A proline sits just ahead of a short strand on the target, a histidine phosphatase family protein from Alphaproteobacteria. An 83-residue minibinder is modelled around it, pairing its first strand with the target's strand and laying its last helix alongside.

Target sequence: MGATIHLVRHGTHDLVAKTLCGRREGVGLGEAGRSEARAVAKRLAGASLTAVYSSPLERTQETAAIIGEACALPVIVEDALIEIDFGAWAGLTFSELDQDPSWREWNADRGRAAVPGGESMAHAQLRVATWLRTIGQRHAGESVAAVSHGDVIKSGVAHILGLPLHFYDRFDIAPGSITTLHIGGEGMKVSALNEVAHE

Starting binder: SRRYMYFDRDDLGNPEFRAGLRALARAIARRSRRGIDDAIRRLAREDPRAEYRARGAALALLKDERKNRRFVRALERIVEELR

Predicted complex (target, then binder):
């Protein structure tokens, strides 16, 4: 018997299209992002959740708290779900990053390239995959939600599908989306990918 | 209002914090306002953030029987299984 895991990408904030926020503190949801989180909470209210997990960052905790309130569950903060460590790139605009050859190399080959002074996507994949295995055992026969970040969710999906990280850009994980996994002794499965809920 | 309840991994690994969570779960189950206040003070000795992370959500559960039972089961599981 396996666990059902709903991976949720946190809702939108005002700077998401302009700035690589990374692990910067003090970045919370905007009103659009809170609306997205309420839609997720409404969708998951009928999913019989037994736990809600979150990355330690404010935007993910805020999303998870909206889900937890709707489901009458506390939020458990998990370091394994945290955003990729973008090192010195955190806080830069995408215009600035586009001028950095290392940024281009990172996006051209995330299977090999690492963030200078930061984390590789392969390292993020390892911590997420390890965490998913733990959750599969802990929550056998149950359903949980886990709020994380786009690339971190992508690394988990790629792991399950056997997709090299070089191909991370072959699918989307939208803000406020739900990606549903089944993790058990019989194997791992992506049951739904990038589901967007509406209020 | 923003009445969230959330706990960090470091707190959940702390036996004294887990004992406070056990007390909180019992207080919520018995719908005891004083018990909740006492449990929150106990948790706050280990992590002062418990005042804003847990108190409001715990008090809100006094008014909602269905959510009360779900939440208590979730807390009991956290105390017994997370380390």
């Amino acid at each position: 018997m396996g666990a059902t895991i709903h991976l949720v990408r946190h809702g939108t904030h005002d700077l998401v299209a302009k700035t690589l926020c990374g692990r910067r503190e003090g970045v919370g949801l905007g009103e659009a992002g809170r609306s997205e989180a309420r839609a997720v909470a409404k969708r998951l209210a009928g999913a019989s959740l037994t736990a809600v997990y979150s990355s330690p960052l404010e935007r993910t905790q805020e999303t998870a708290a909206i889900i937890g309130e709707a489901c009458a569950l506390p939020v458990i903060v998990e370091d394994a779900l945290i955003e990729i460590d973008f090192g010195a790139w955190a806080g830069l605009t995408f215009s600035e990053l586009d001028q950095d050859p290392s940024w281009r190399e990172w996006n051209a080959d995330r299977g090999r390239a690492a963030v200078p002074g930061g984390e590789s996507m392969a390292h993020a994949q390892l911590r997420v995959a390890t965490w998913l295995r733990t959750i599969g055992q802990r929550h056998a026969g149950e359903s949980v939600a886990a709020v994380s970040h786009g690339d971190v969710i992508k690394s988990g999906v790629a792991h399950i599908l056997g997709l090299p990280l070089h191909f991370y850009d072959r699918f989307d994980i939208a803000p406020g989306s739900i990606t549903t996994l089944h993790i058990g002794g019989e194997g791992m499965k992506v049951s739904a990918l990038n589901e967007v809920a509406h209020e | 209002s923003r009445r969230y309840m959330y706990f960090d991994r470091d707190d959940l690994g702390n036996p004294e914090f887990r004992a406070g969570l056990r007390a909180l779960a019992r207080a919520i189950a018995r719908r005891s306002r004083r018990g909740i206040d006492d449990a929150i003070r106990r948790l706050a000795r280990e992590d002062p953030r418990a005042e804003y992370r847990a108190r409001g959500a715990a008090l809100a559960l006094l008014k909602d029987e269905r959510k009360n039972r779900r939440f208590v089961r979730a807390l009991e599981r956290i105390v017994e299984e997370l380390r």

All structures and binding outcomes here come from computation, not measurement. Each step mutates the binder and is compared with the baseline, the best design so far.

## Step 1: F7W+A74V

Problem: What does F7W+A74V do to predicted binding?

Solution: It causes a large predicted loss. Binder F7 and A74 both rest against target P74, and F7 pairs its backbone with target V75 and V77. The variant cannot be placed reliably. Crowding by larger side chains is plausible, but neither mutation is tested alone.

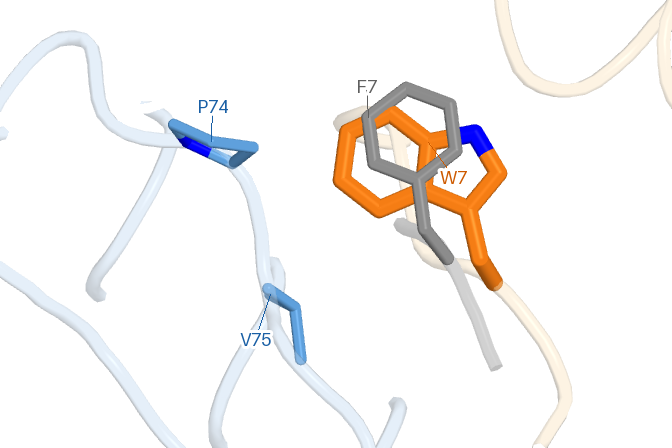
F7W, with the old side chain gray, the new one orange, and target P74 and V75 blue. Dashes in these pictures mark polar contacts in a single prediction; only those that persist from model to model count as bonds in the text.

## Step 2: Y6F+R77E

Problem: How does Y6F+R77E compare with the baseline?

Solution: Predicted binding is far weaker. Binder Y6 lies against target Q61 and V75, while binder R77 forms a salt bridge with target E142 and hydrogen-bonds to the backbone of target R138. No dependable complex emerges. Reversing the charge near E142 may hurt, though the missing hydroxyl could also matter.

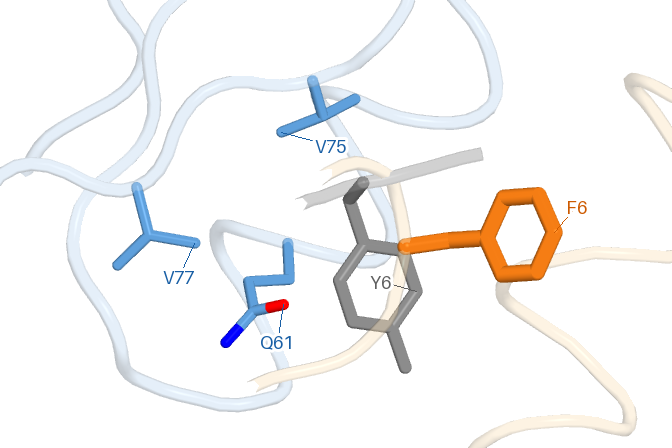
Y6F beside target Q61, V75 and V77.

## Step 3: L75I+R77Y

Problem: What follows from L75I+R77Y in the last helix?

Solution: The pair underperforms badly in silico. It reshapes binder L75, which touches target P74, and removes the positive charge facing target E142. Either could be costly, and the variant's placement is too uncertain to separate them.

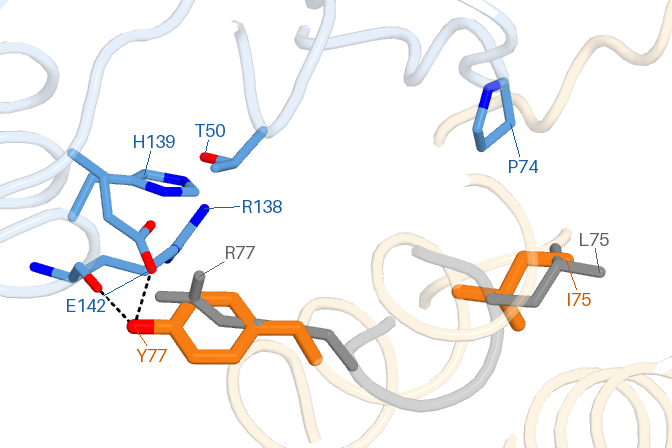
L75I+R77Y with target P74, R138, H139 and E142.

## Step 4: L12P

Problem: Does L12P, in the first helix, change predicted affinity?

Solution: It is expected to reduce affinity. Binder L12 only grazes target I76, and the variant has no trustworthy binding mode. Proline lacks the amide hydrogen that helices use for bonding, so the cost may lie in the binder's own fold.

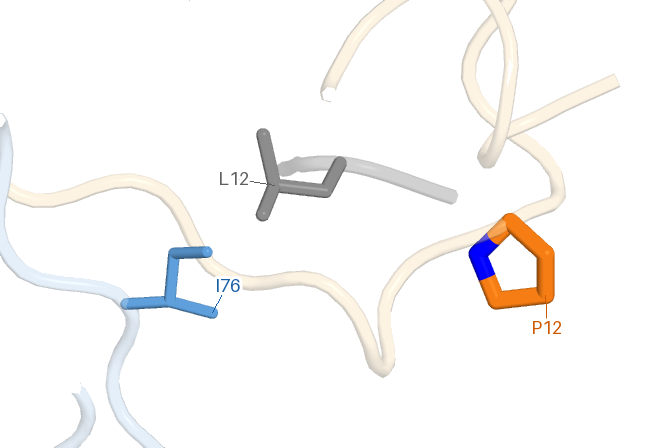
L12P, laid onto the baseline's pose, near target I76.

## Step 5: R70Y+F71M

Problem: Where does R70Y+F71M rank?

Solution: Predicted binding is essentially unchanged, and the baseline stays. Binder Y70 still touches target A72 but lacks arginine's hydrogen bonds to the target backbone at L49 and C71. Binder M71 keeps target L73 and P74 while losing A72. Elsewhere, binder R9 gains a backbone hydrogen bond with target V77, which may offset these losses.

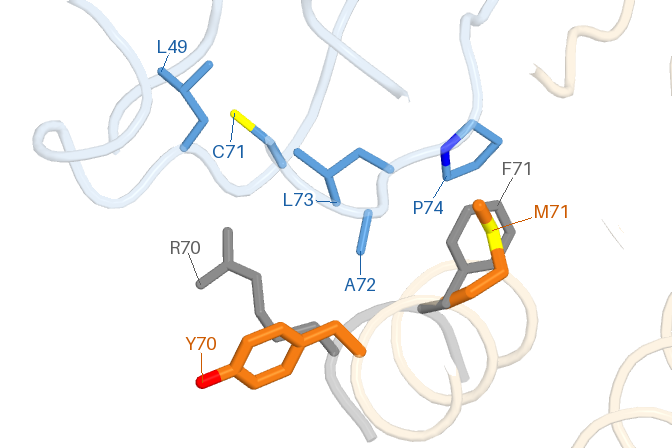
R70Y+F71M with target L49, C71, A72, L73 and P74.

## Step 6: R77H

Problem: What happens with R77H alone?

Solution: The variant is predicted to bind more weakly, and its position on the target is unresolved. Histidine is shorter than arginine and mostly neutral, so it probably cannot maintain the salt bridge to target E142. That reading also fits the glutamate and tyrosine variants.

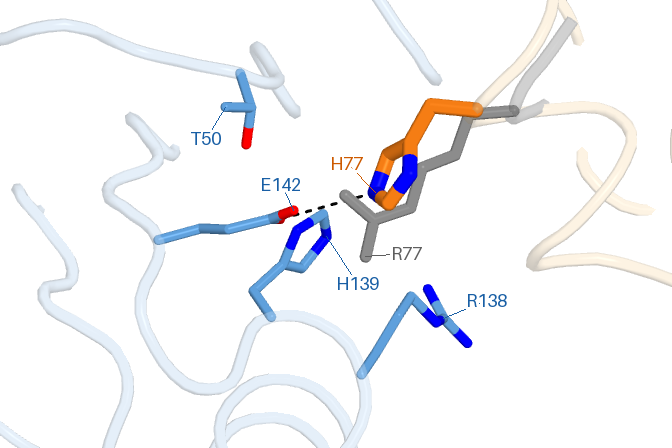
R77H near target T50, R138, H139 and E142.

## Step 7: E81L

Problem: How does E81L fare near the binder's C-terminus?

Solution: It brings a large predicted gain and becomes the baseline. Binder E81 hardly reaches target R138, whereas L81 packs against it, plausibly using the nonpolar stem of arginine. Binder R9 also trades its salt bridge with target E78 for contact with target I76 and a backbone hydrogen bond with V77.

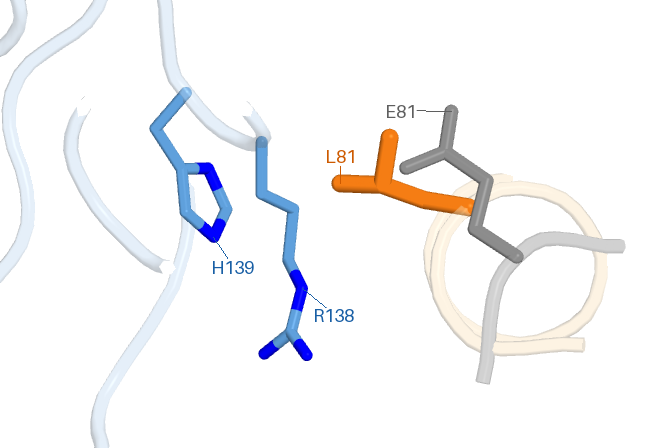
E81L beside target R138 and H139.

## Step 8: F7I

Problem: What does F7I do within the paired strand?

Solution: It is expected to enhance affinity and is carried forward. In the current baseline, binder F7 bonds to the backbone of target V75 and V77 but no longer packs against P74. I7 keeps those bonds and restores the packing, while binder Y4 gains contacts with target G68 and E69. A compact, beta-branched side chain favors strands and may fit here better than an aromatic ring.

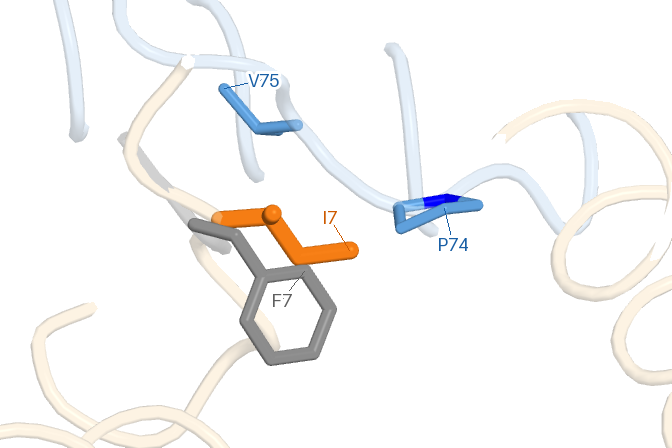
F7I with target P74 and V75.

## Step 9: M5R+A74I

Problem: Which way does M5R+A74I move predicted binding?

Solution: It becomes far weaker. Binder M5 lies against target P74 and pairs with the backbone of V75, while binder A74 only brushes the target's A72–P74 loop. No reliable arrangement is found for the variant. Added charge or bulk beside this nonpolar patch could be responsible.

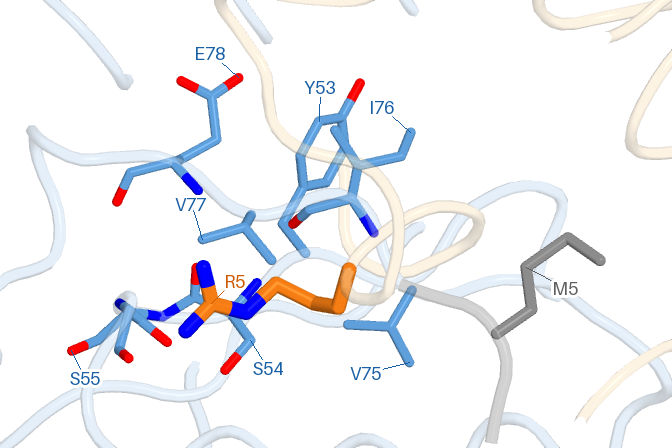
M5R, laid onto the baseline's pose, with target residues including Y53, P56, V75 and E78.

## Step 10: R9E

Problem: What is the effect of the charge reversal R9E?

Solution: It underperforms in silico. Binder E9 keeps the contacts with target I76 and V77 and replaces a like-charge approach to target R138 with a salt bridge. However, it sits near the target's negative E78, and binder L82 loses touch with target I76. These costs may outweigh the new bridge.

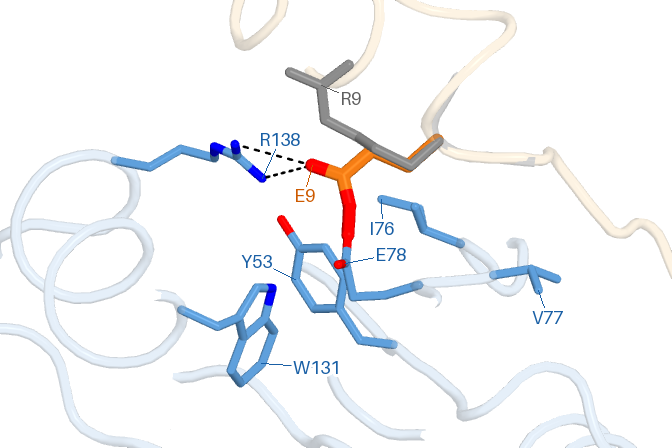
R9E among target I76, V77, E78 and R138.

## Step 11: R9P+F71Y

Problem: How does the design respond to R9P+F71Y?

Solution: The predicted loss is large. Binder Y71 keeps phenylalanine's contacts with target A72, L73 and P74. Binder P9 touches target I76 and V77 but loses the backbone hydrogen bond to V77, and binder L82 leaves I76. Proline's inability to donate that bond is a likely cause, though the mutations are not separated.

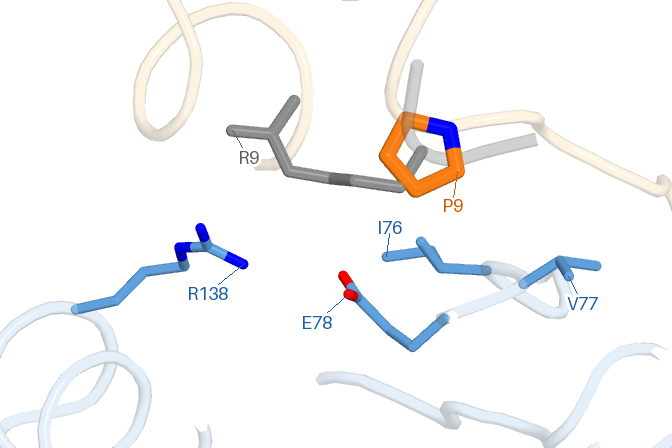
R9P with target I76, V77, E78 and R138.

## Step 12: M5Y

Problem: What does M5Y do to expected affinity?

Solution: It is expected to reduce it. Binder Y5 preserves backbone pairing with target V75 but loses methionine's contact with P74. Binder Y4 and L82 also shed some packing, although binder R3 gains a salt bridge with target E69. A flexible, nonpolar chain seems better suited to the proline ring.

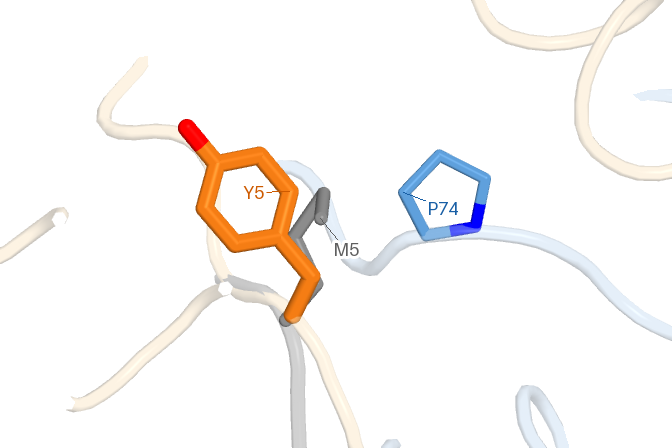
M5Y beside target P74.

## Step 13: I78A+L82M

Problem: Where does I78A+L82M stand against the baseline?

Solution: It is predicted to bind far more weakly. Binder I78 covers target P74 and I76, whereas A78 scarcely reaches I76. Binder L82 meets target I76 and R138, whereas M82 finds no lasting partner. Lost nonpolar packing probably explains the result, with each mutation's share unknown.

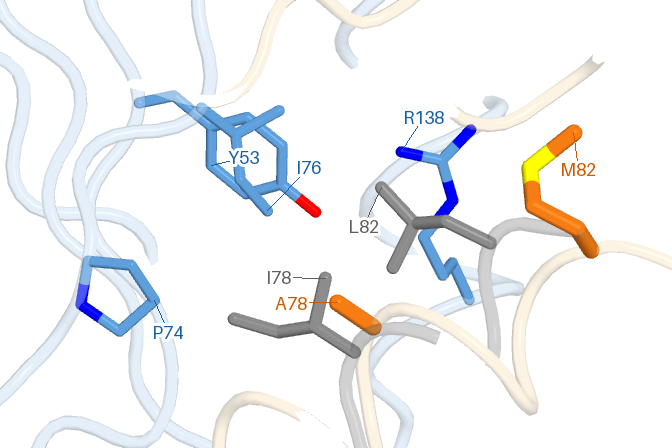
I78A+L82M with target Y53, P74, I76 and R138.

## Step 14: I7P

Problem: What results from I7P?

Solution: A large predicted loss follows, with no credible docking arrangement. Binder I7 touches target P74 and hydrogen-bonds through its backbone to V75 and V77. Proline removes a backbone donor and restricts the chain's shape, probably disrupting the strand pairing.

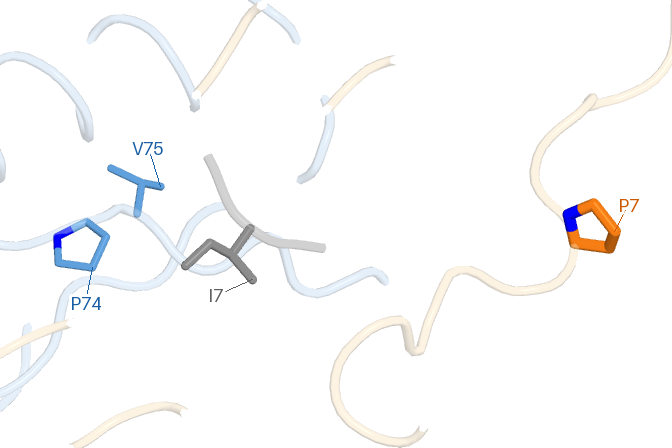
I7P, laid onto the baseline's pose, near target P74 and V75.

## Step 15: K67R

Problem: Does K67R shift predicted binding?

Solution: It stays about level, so the baseline is retained. Like lysine, binder R67 hydrogen-bonds to the backbone of target E69 and touches A72. It adds packing against E69, and binder R3 gains a salt bridge there, but binder Y4 loses hydrogen bonds to target G68 and L73. The changes may cancel.

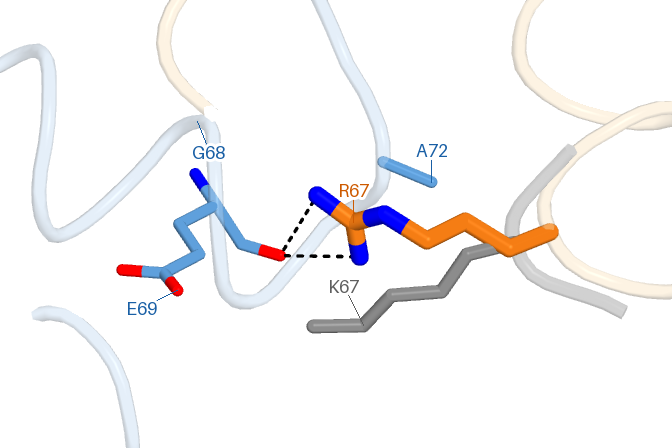
K67R with target G68, E69 and A72.

## Step 16: Y4A+L82Y

Problem: How does Y4A+L82Y fare?

Solution: It outperforms the baseline in silico and is kept. Binder Y4 has broad contacts, including hydrogen bonds to the target backbone at G68, E69 and L73, while A4 touches only target A65. Binder Y82 gives up leucine's contact with target I76, stays against R138, and adds hydrogen bonds to target Y53 and R138. Binder L12 now packs against I76. The new bonds may outweigh the losses, but neither mutation can be credited alone.

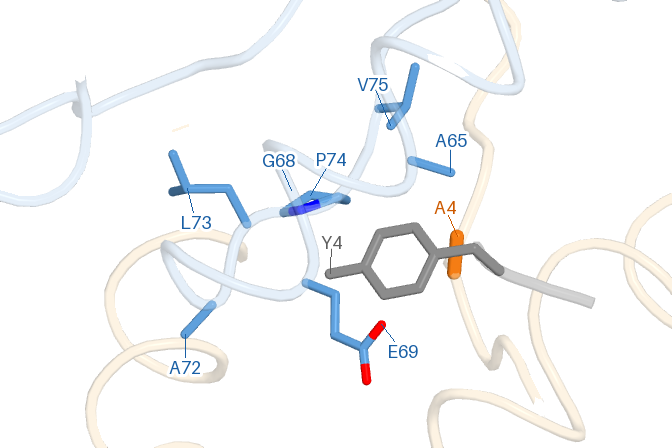
Y4A with target residues including A65, G68, E69 and L73.

## The resulting design

The best design overall carries Y4A+F7I+E81L+L82Y. Its interface is modelled with confidence, and it is predicted to bind far more tightly than the start.

Final binder: SRRAMYIDRDDLGNPEFRAGLRALARAIARRSRRGIDDAIRRLAREDPRAEYRARGAALALLKDERKNRRFVRALERIVELYR

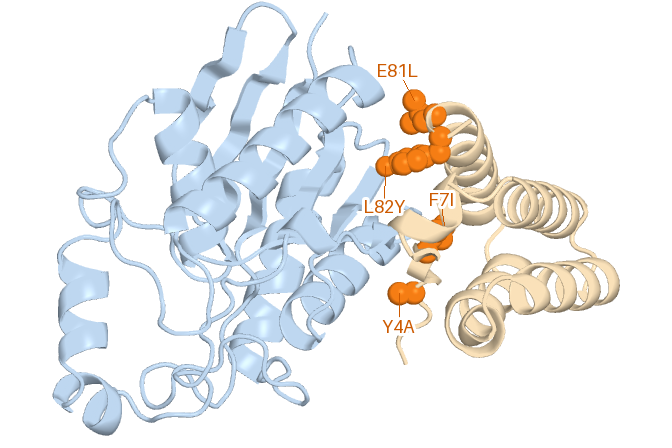
The whole final complex, with the target pale blue, the binder pale orange, and side chains that differ from the start as orange spheres.

## What this target wants

The predictions favor backbone pairing between binder positions 5, 7 and 9 and target V75 and V77, surrounded by nonpolar packing on target P74 and I76. On the binder, flexible M5, beta-branched I7, F71 and I78 supply that packing, and arginine is preferred to glutamate at 9.

Around target R138, they favor leucine over glutamate at binder position 81 and arginine at 77 to reach target E142. A hydrogen-bonding tyrosine at 82 is favored together with alanine at 4. Binder positions 67, 70 and 71 appear more tolerant, accepting K67R and R70Y+F71M.

The predictions argue against proline at binder positions 7 and 12, tyrosine at 5, and replacing R77. On the less direct evidence of paired mutations, they also discourage proline at 9, tryptophan at 7, arginine at 5, extra bulk at 74, and shortening I78.